Client: This site on a Bacteroidota thioredoxin mixes an exposed tryptophan and other nonpolar side chains with charges and open loop backbone. How can an antibody cover the greasy parts while satisfying the polar ones?

The target is: MNSFETHIKGDKPVIVDFFAEWCGPCKMMPPILKEVKDKVGEKATVLKMDIDKNPAYARRYGVQSVPTLMIFRNGQVVWRTSGVTPAREIIRQLDQL

The starting Fv is: VH: EVQLVESGGGLVQPGGSLRLSCAASGFTFKKYAMNWVRQAPGKGLEWVANIAPKGENTYYVDSVRGRFTISRDNAKNSLYLQMNSLRAEDTAVYYCARGPKDKGDGDDYQFAYWGQGTLVTVSS VL: DIQMTQSPSTLSASVGDRVTITCRASQSIYGFLAWYQQKPRKAPKLLIYKASSLQSGVPSRFSGSGSGTEFTLTISSLQPDDFATYYCQQSHMIRKTFGGGTKVEIK

Predicted complex (target, then binder):
Amino acid sequence: MNSFETHIKGDKPVIVDFFAEWCGPCKMMPPILKEVKDKVGEKATVLKMDIDKNPAYARRYGVQSVPTLMIFRNGQVVWRTSGVTPAREIIRQLDQL
Amino acid sequence: EVQLVESGGGLVQPGGSLRLSCAASGFTFKKYAMNWVRQAPGKGLEWVANIAPKGENTYYVDSVRGRFTISRDNAKNSLYLQMNSLRAEDTAVYYCARGPKDKGDGDDYQFAYWGQGTLVTVSS
Amino acid sequence: DIQMTQSPSTLSASVGDRVTITCRASQSIYGFLAWYQQKPRKAPKLLIYKASSLQSGVPSRFSGSGSGTEFTLTISSLQPDDFATYYCQQSHMIRKTFGGGTKVEIK
């Protein structure tokens, strides 16, 4: 099992979907992220982070609402957004890295 | 029947503290996120705080962060709001509102169930 | 935070009138919008959720429409029981925000 911290330290972008099981709008993100992954392939990794199971990570990265999406690279947050985000915007951000 | 009953409001001086309670019944309390919403006299509604179903995470409007603490006791079906360093602008009716169900169908993230509110007055 | 702008702030109308209230969001909230009715000294009552779904027990003269950033609440034929204040609320994120309210008064 790879730890969250191992993944985010690499040079390959990691898209992290912060969610909660009681968050209705969060349920729109998985199909959007599948579309992103289908288009970018191995150029990015997609992870999910349940903030209720990981409250320390939610606090550490300042997750004040869900859904929240972050892109990590080399251990740093290089982009973040709150709310449901369309695939074209996520891909555009990945292309700018 | 879903019921939410707030208590603990009253008159307090600026800088003082109050603890609000909300007693819940008629549903499986521990499965629901819970909220506090307030309304200043003659003003609109303002969301104050939210707590996850098991208390894992809490969320606050910026004006109360660091002063208010939302908490819950799932064994007692009770929601709490500890209010410290109270200011005149905190004067309001405070409502308890039921949020969405954990692992629900995603259609219950609005507030269908409210208590009747408890008045907090912060005045010299 | 998502800002919700509600208009008008006050509306005078007669029984039988068609009443329309508008709510605008500062960013897309898709269809995650609720409408509430509030009477003096009472808790708010949910009318509409998901922009257009009627809550159980709410009369069919109430309807909601819109998506993205613009939403409307319509009362097709105003009744005496409908003189109240109405609030919109985004439910797109855990951090909720309400519109400023629309008071519907008897003309």

Consultant: Burying a polar group costs it its water, so we need to follow hydrogen bonds as well as shape. All structures and binding effects here are computed estimates that experiments would have to confirm. Numbering is sequential along each chain; binder residues carry VH or VL, and the rest are the target's.

Client: What do VH Y59F and VH G106P do?

Consultant: The predicted effect is positive, and this candidate becomes the running best. Without its hydroxyl, VH F59 keeps W22 and Q64 and adds I51 and S65. VH P106 rests against K27, which glycine only grazed, although the VH G104 backbone loses its hydrogen bond to K27. Better ring seating or a stiffer loop could explain the gain.

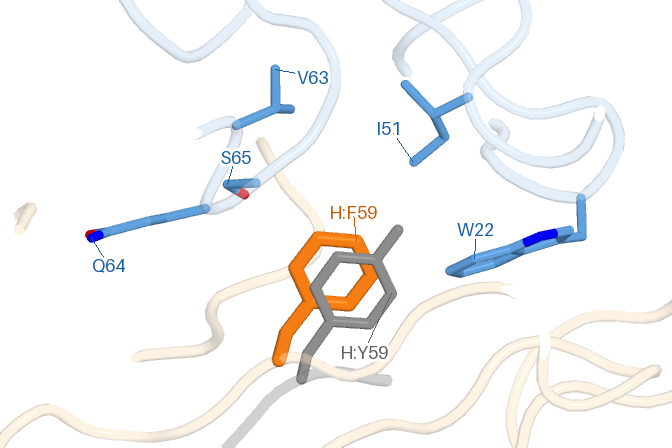
VH Y59F is shown near W22, I51 and Q64, with the old side chain gray, the new one orange and target residues blue. These views use one predicted model apiece and draw its polar contacts as dashes; some don't hold up in repeat predictions, and the text doesn't count them.

Client: And adding VL S91A and VL H92Q?

Consultant: That ranks higher, so both carry forward. VL 91 still only brushes P25, and glutamine repeats histidine's contacts with G83 and V84, including the hydrogen bond to V84's backbone. Other contacts shift both ways, leaving no clear explanation.

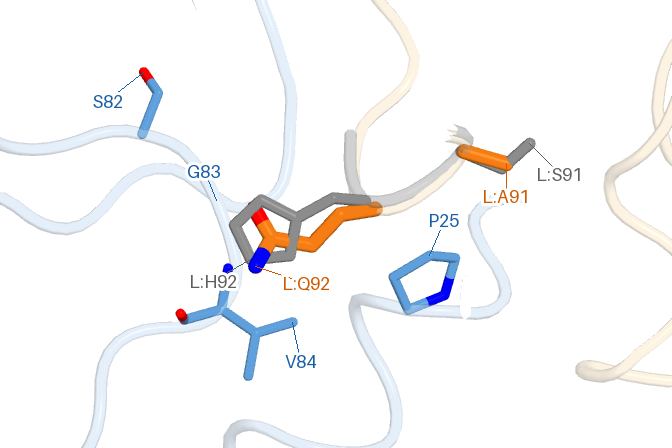
VL H92Q and VL S91A appear with P25, G83 and V84.

Client: How about VH N50W with VL M93T?

Consultant: It is a large predicted loss, and neither stays. VH W50 still meets W22, but VH A33 and VH F59 lose it, suggesting crowding. VL T93 hardly reaches S82 and G83, where methionine lay.

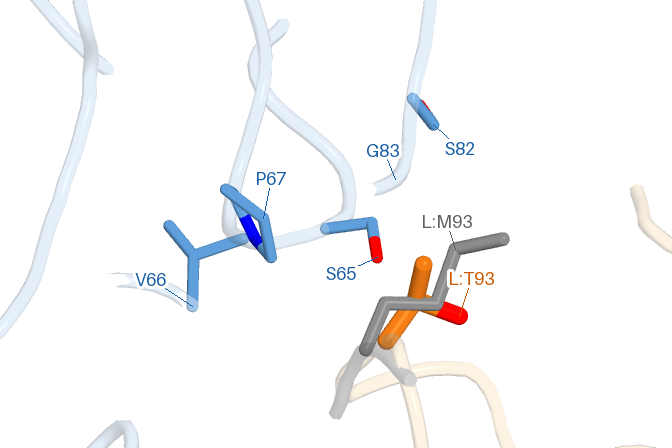
VL M93T is drawn beside S65, S82 and G83.

Client: What follows from VH N50V, VL I94S and VL K96H?

Consultant: This candidate is a better predicted binder and becomes the running best. VL S94 keeps isoleucine's W22 contact and backbone bond with V66, and trades nonpolar contact with V66 for hydrogen bonds to S65 and the V66 backbone. A small hydroxyl plausibly suits that loop edge. VH V50 offers W22 a nonpolar neighbor, VH F59 gains V63 and V66, and VL 96 still makes no steady contact. The credit cannot be divided.

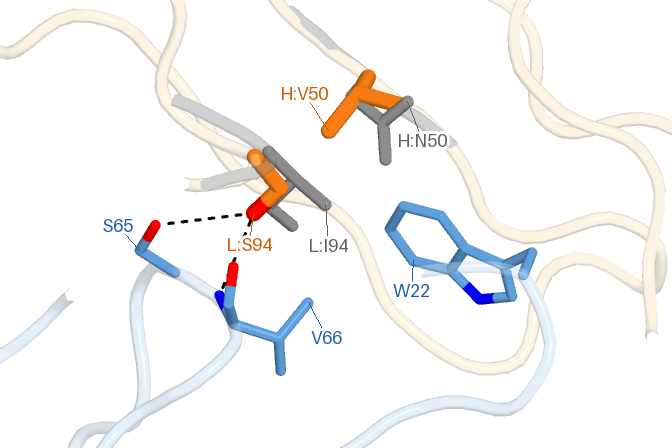
VL I94S and VH N50V are shown with W22, S65 and V66.

Client: What about VH P53I, VH P106G and VL S94K?

Consultant: They rank far lower and are dropped. VL K94 lies against W22, C23 and V66 but lacks serine's side-chain hydrogen bonds. VH G106 nearly lets go of G24 and K27, while VH I53 retains W22. Either loss could matter.

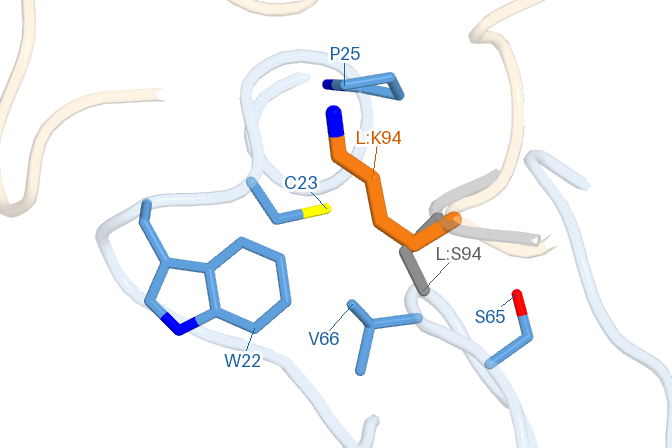
VL S94K appears among W22, C23, S65 and V66.

Client: And VH P53R, VH P100E and VL F32S?

Consultant: The predicted effect is strongly negative, so the running best stands. VH R53 gains a salt bridge with E21, but VH K103 loses its backbone bond there. VH E100 leaves W22, and VL S32 gives up the ring's cover of P25 and M28. An ion pair apparently cannot repay those losses.

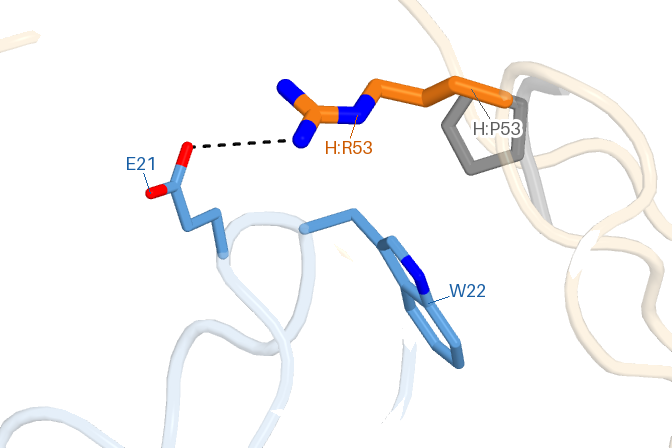
VH P53R is drawn with E21 and W22.

Client: How do VH A52Y and VH N57Y fare?

Consultant: They make a much poorer predicted binder and are discarded. VH Y52 extends to I51 and D52. VH Y57 swaps asparagine's hydrogen bonds to D52 and the I51 backbone for the backbones of A58 and V63, and VH V50 loses W22. The rings may displace a better arrangement.

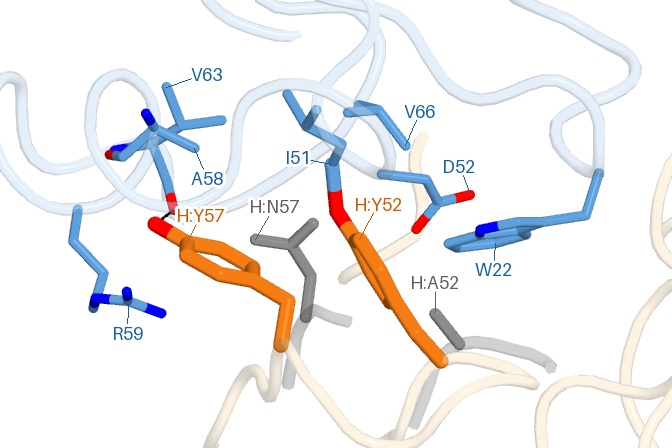
VH N57Y and VH A52Y appear near W22, D52, A58 and V63.

Client: What of VH V50N, VH N57H and VH P106I?

Consultant: That candidate ranks lower and is set aside. VH H57 also exchanges the I51 and D52 hydrogen bonds for one to V63's backbone, and VH N50 only skims W22. VH I106 preserves proline's contacts, so the other mutations seem likelier causes.

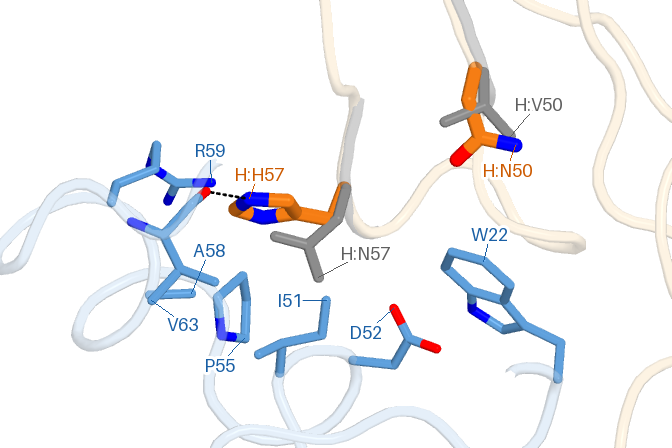
VH N57H and VH V50N are shown with W22, I51, D52 and V63.

Client: Suppose we take VL Y30I, VL Q92V and VL M93N?

Consultant: Together they are predicted to weaken binding, and none is kept. VL I30 loses M28, and VL V92 loses G83 and the bond to V84's backbone. VL N93 replaces methionine's packing with a hydrogen bond to S82, while neighboring bonds to S65 disappear. The grip on both target loops seems to loosen.

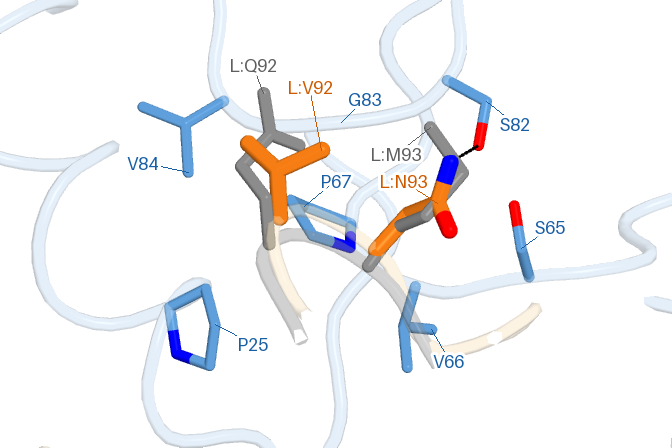
VL Q92V and VL M93N are drawn beside S82, G83 and V84.

Client: And VH E56K with VH F59N?

Consultant: The result is a predicted loss, leaving the running best unchanged. Lysine removes a like-charge pairing with D52 but scarcely reaches the target. VH N59 holds only Q64, bonding to its backbone, where phenylalanine also spanned W22, I51 and the surrounding loop. That lost cover probably outweighs any electrostatic relief.

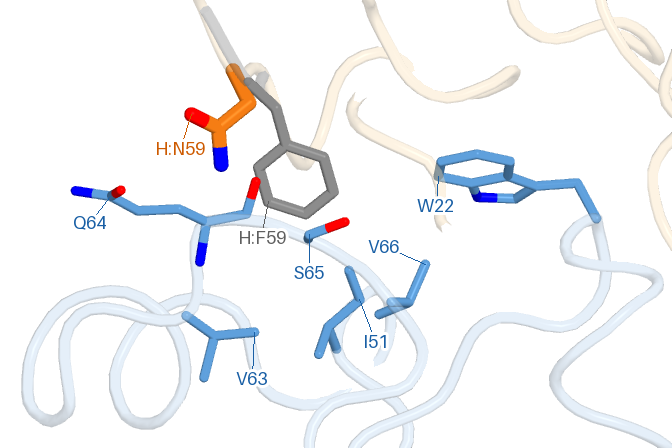
VH F59N appears with W22, I51, Q64 and V66.

Client: What happens with VH V50A, VH N57D and VH P106D?

Consultant: They rank far lower and go no further. VH A50 loses W22, and VH D106 loses G24 and K27. VH D57 forfeits asparagine's hydrogen bonds and puts negative charge beside D52, a likely penalty for replacing a donor with a carboxylate.

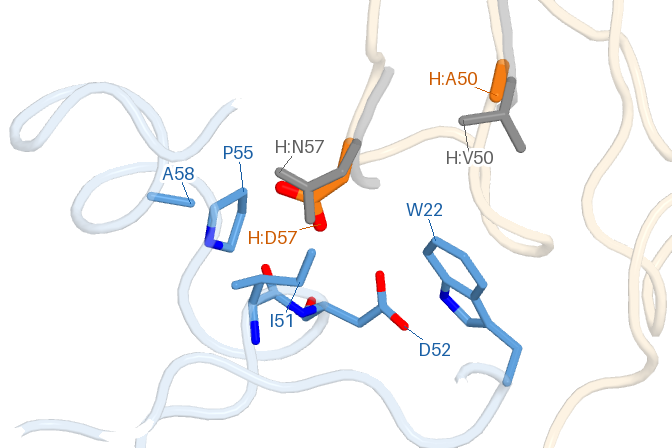
VH N57D and VH V50A are shown near W22, I51 and D52.

Client: How about VH F59Y, VH K103D and VH P106D?

Consultant: These are predicted to weaken binding greatly and are dropped. VH Y59 loses V63 and V66, and VH D103 loses the backbone bond with E21, perhaps through repulsion. VH D106 leaves G24 and merely grazes K27, despite their opposite charges.

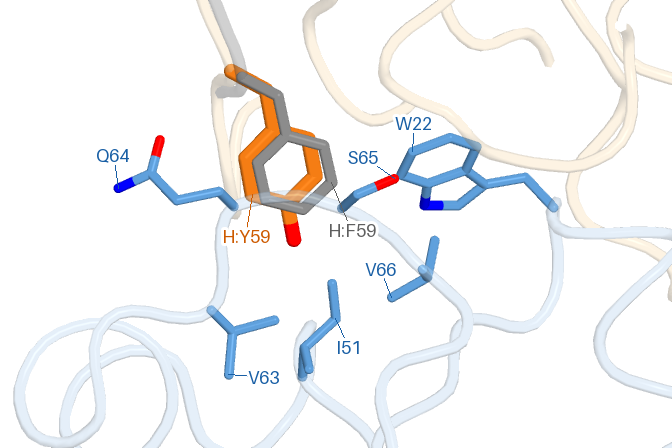
VH F59Y is drawn with W22, I51, V63 and V66.

Client: What do VH P100Y and VH D102T give?

Consultant: A poorer predicted binder, so neither stays. VH Y100 keeps W22 and adds G24, but VH P106 loses G24 and VH V50 loses W22, as though the ring displaces its neighbors. VH 102 remains peripheral.

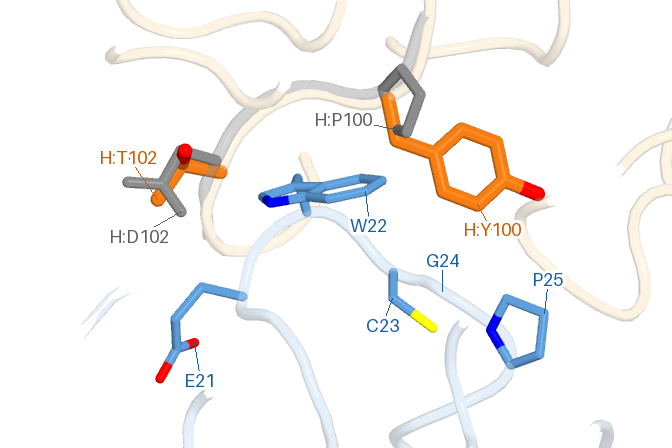
VH P100Y and VH D102T appear beside E21, W22 and G24.

Client: And VL Y30L with VL R95T?

Consultant: The predicted effect is about neutral, and the running best stands. Leucine covers M28 and V84 as tyrosine does. Threonine loses Q64 but keeps its backbone bond to S65 and adds a side-chain bond there, possibly an even trade.

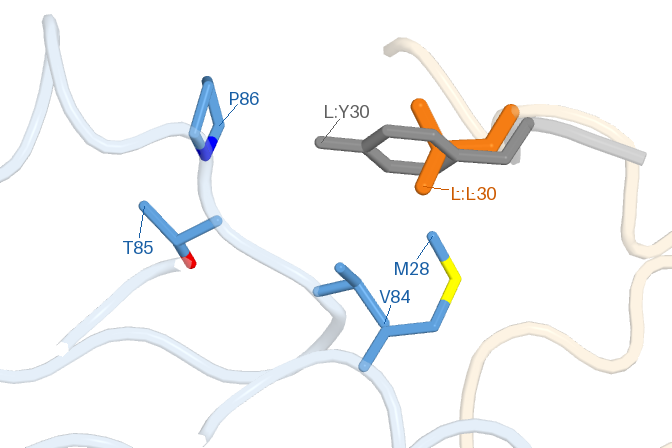
VL Y30L is shown with M28 and V84.

Client: What about VH A52Y with VH G104Y?

Consultant: That brings a large predicted loss and is not kept. VH Y104 reaches W22 and K27 and forms a backbone bond with E21, which glycine only brushed. VH Y52 still meets W22, but VH A33, VH V50 and VH P53 all lose it. Added bulk seems to disrupt the tryptophan's pocket.

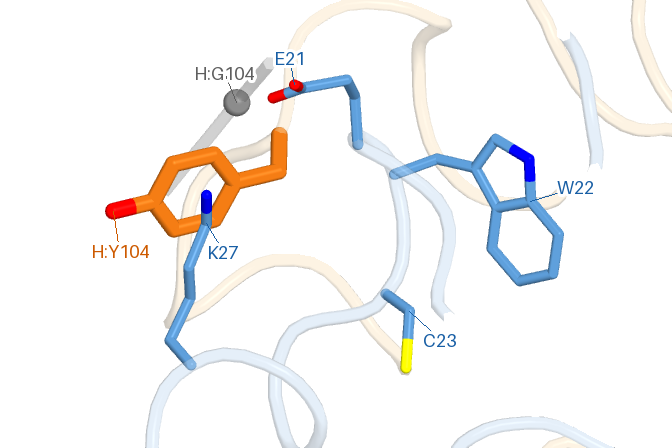
VH G104Y is drawn near E21, W22 and K27.

Client: Which design is best overall?

Consultant: The fourth candidate, which ranks far higher than the start and has a confidently predicted interface. It carries VH N50V, Y59F and G106P, plus VL S91A, H92Q, I94S and K96H.

Its sequence is: VH: EVQLVESGGGLVQPGGSLRLSCAASGFTFKKYAMNWVRQAPGKGLEWVAVIAPKGENTFYVDSVRGRFTISRDNAKNSLYLQMNSLRAEDTAVYYCARGPKDKGDPDDYQFAYWGQGTLVTVSS VL: DIQMTQSPSTLSASVGDRVTITCRASQSIYGFLAWYQQKPRKAPKLLIYKASSLQSGVPSRFSGSGSGTEFTLTISSLQPDDFATYYCQQAQMSRHTFGGGTKVEIK

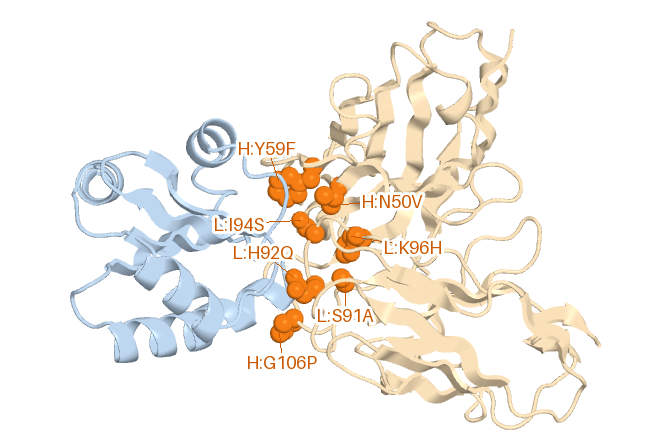
The final complex shows the target in pale blue, the binder in pale orange and side chains that differ from the start as orange spheres.

Client: So what does this target want from a binder?

Consultant: The predictions favor compact nonpolar residues around W22, namely VH A33, V50, A52, P53 and P100, with VH F59 spanning toward the target's V63 to V66 loop. They favor neutral hydrogen-bond partners at exposed backbone: VH N57 for I51 and nearby D52, VL S94 for S65 and V66, and VL Q92 for V84. VH P106, VL F32 and VL M93 supply nonpolar cover, and VL 30 appears to accept tyrosine or leucine.

They disfavor extra bulk around W22, new acids near E21 or D52, and trading broad packing for an isolated polar contact. Because the mutations come in groups, each single-position preference remains an inference.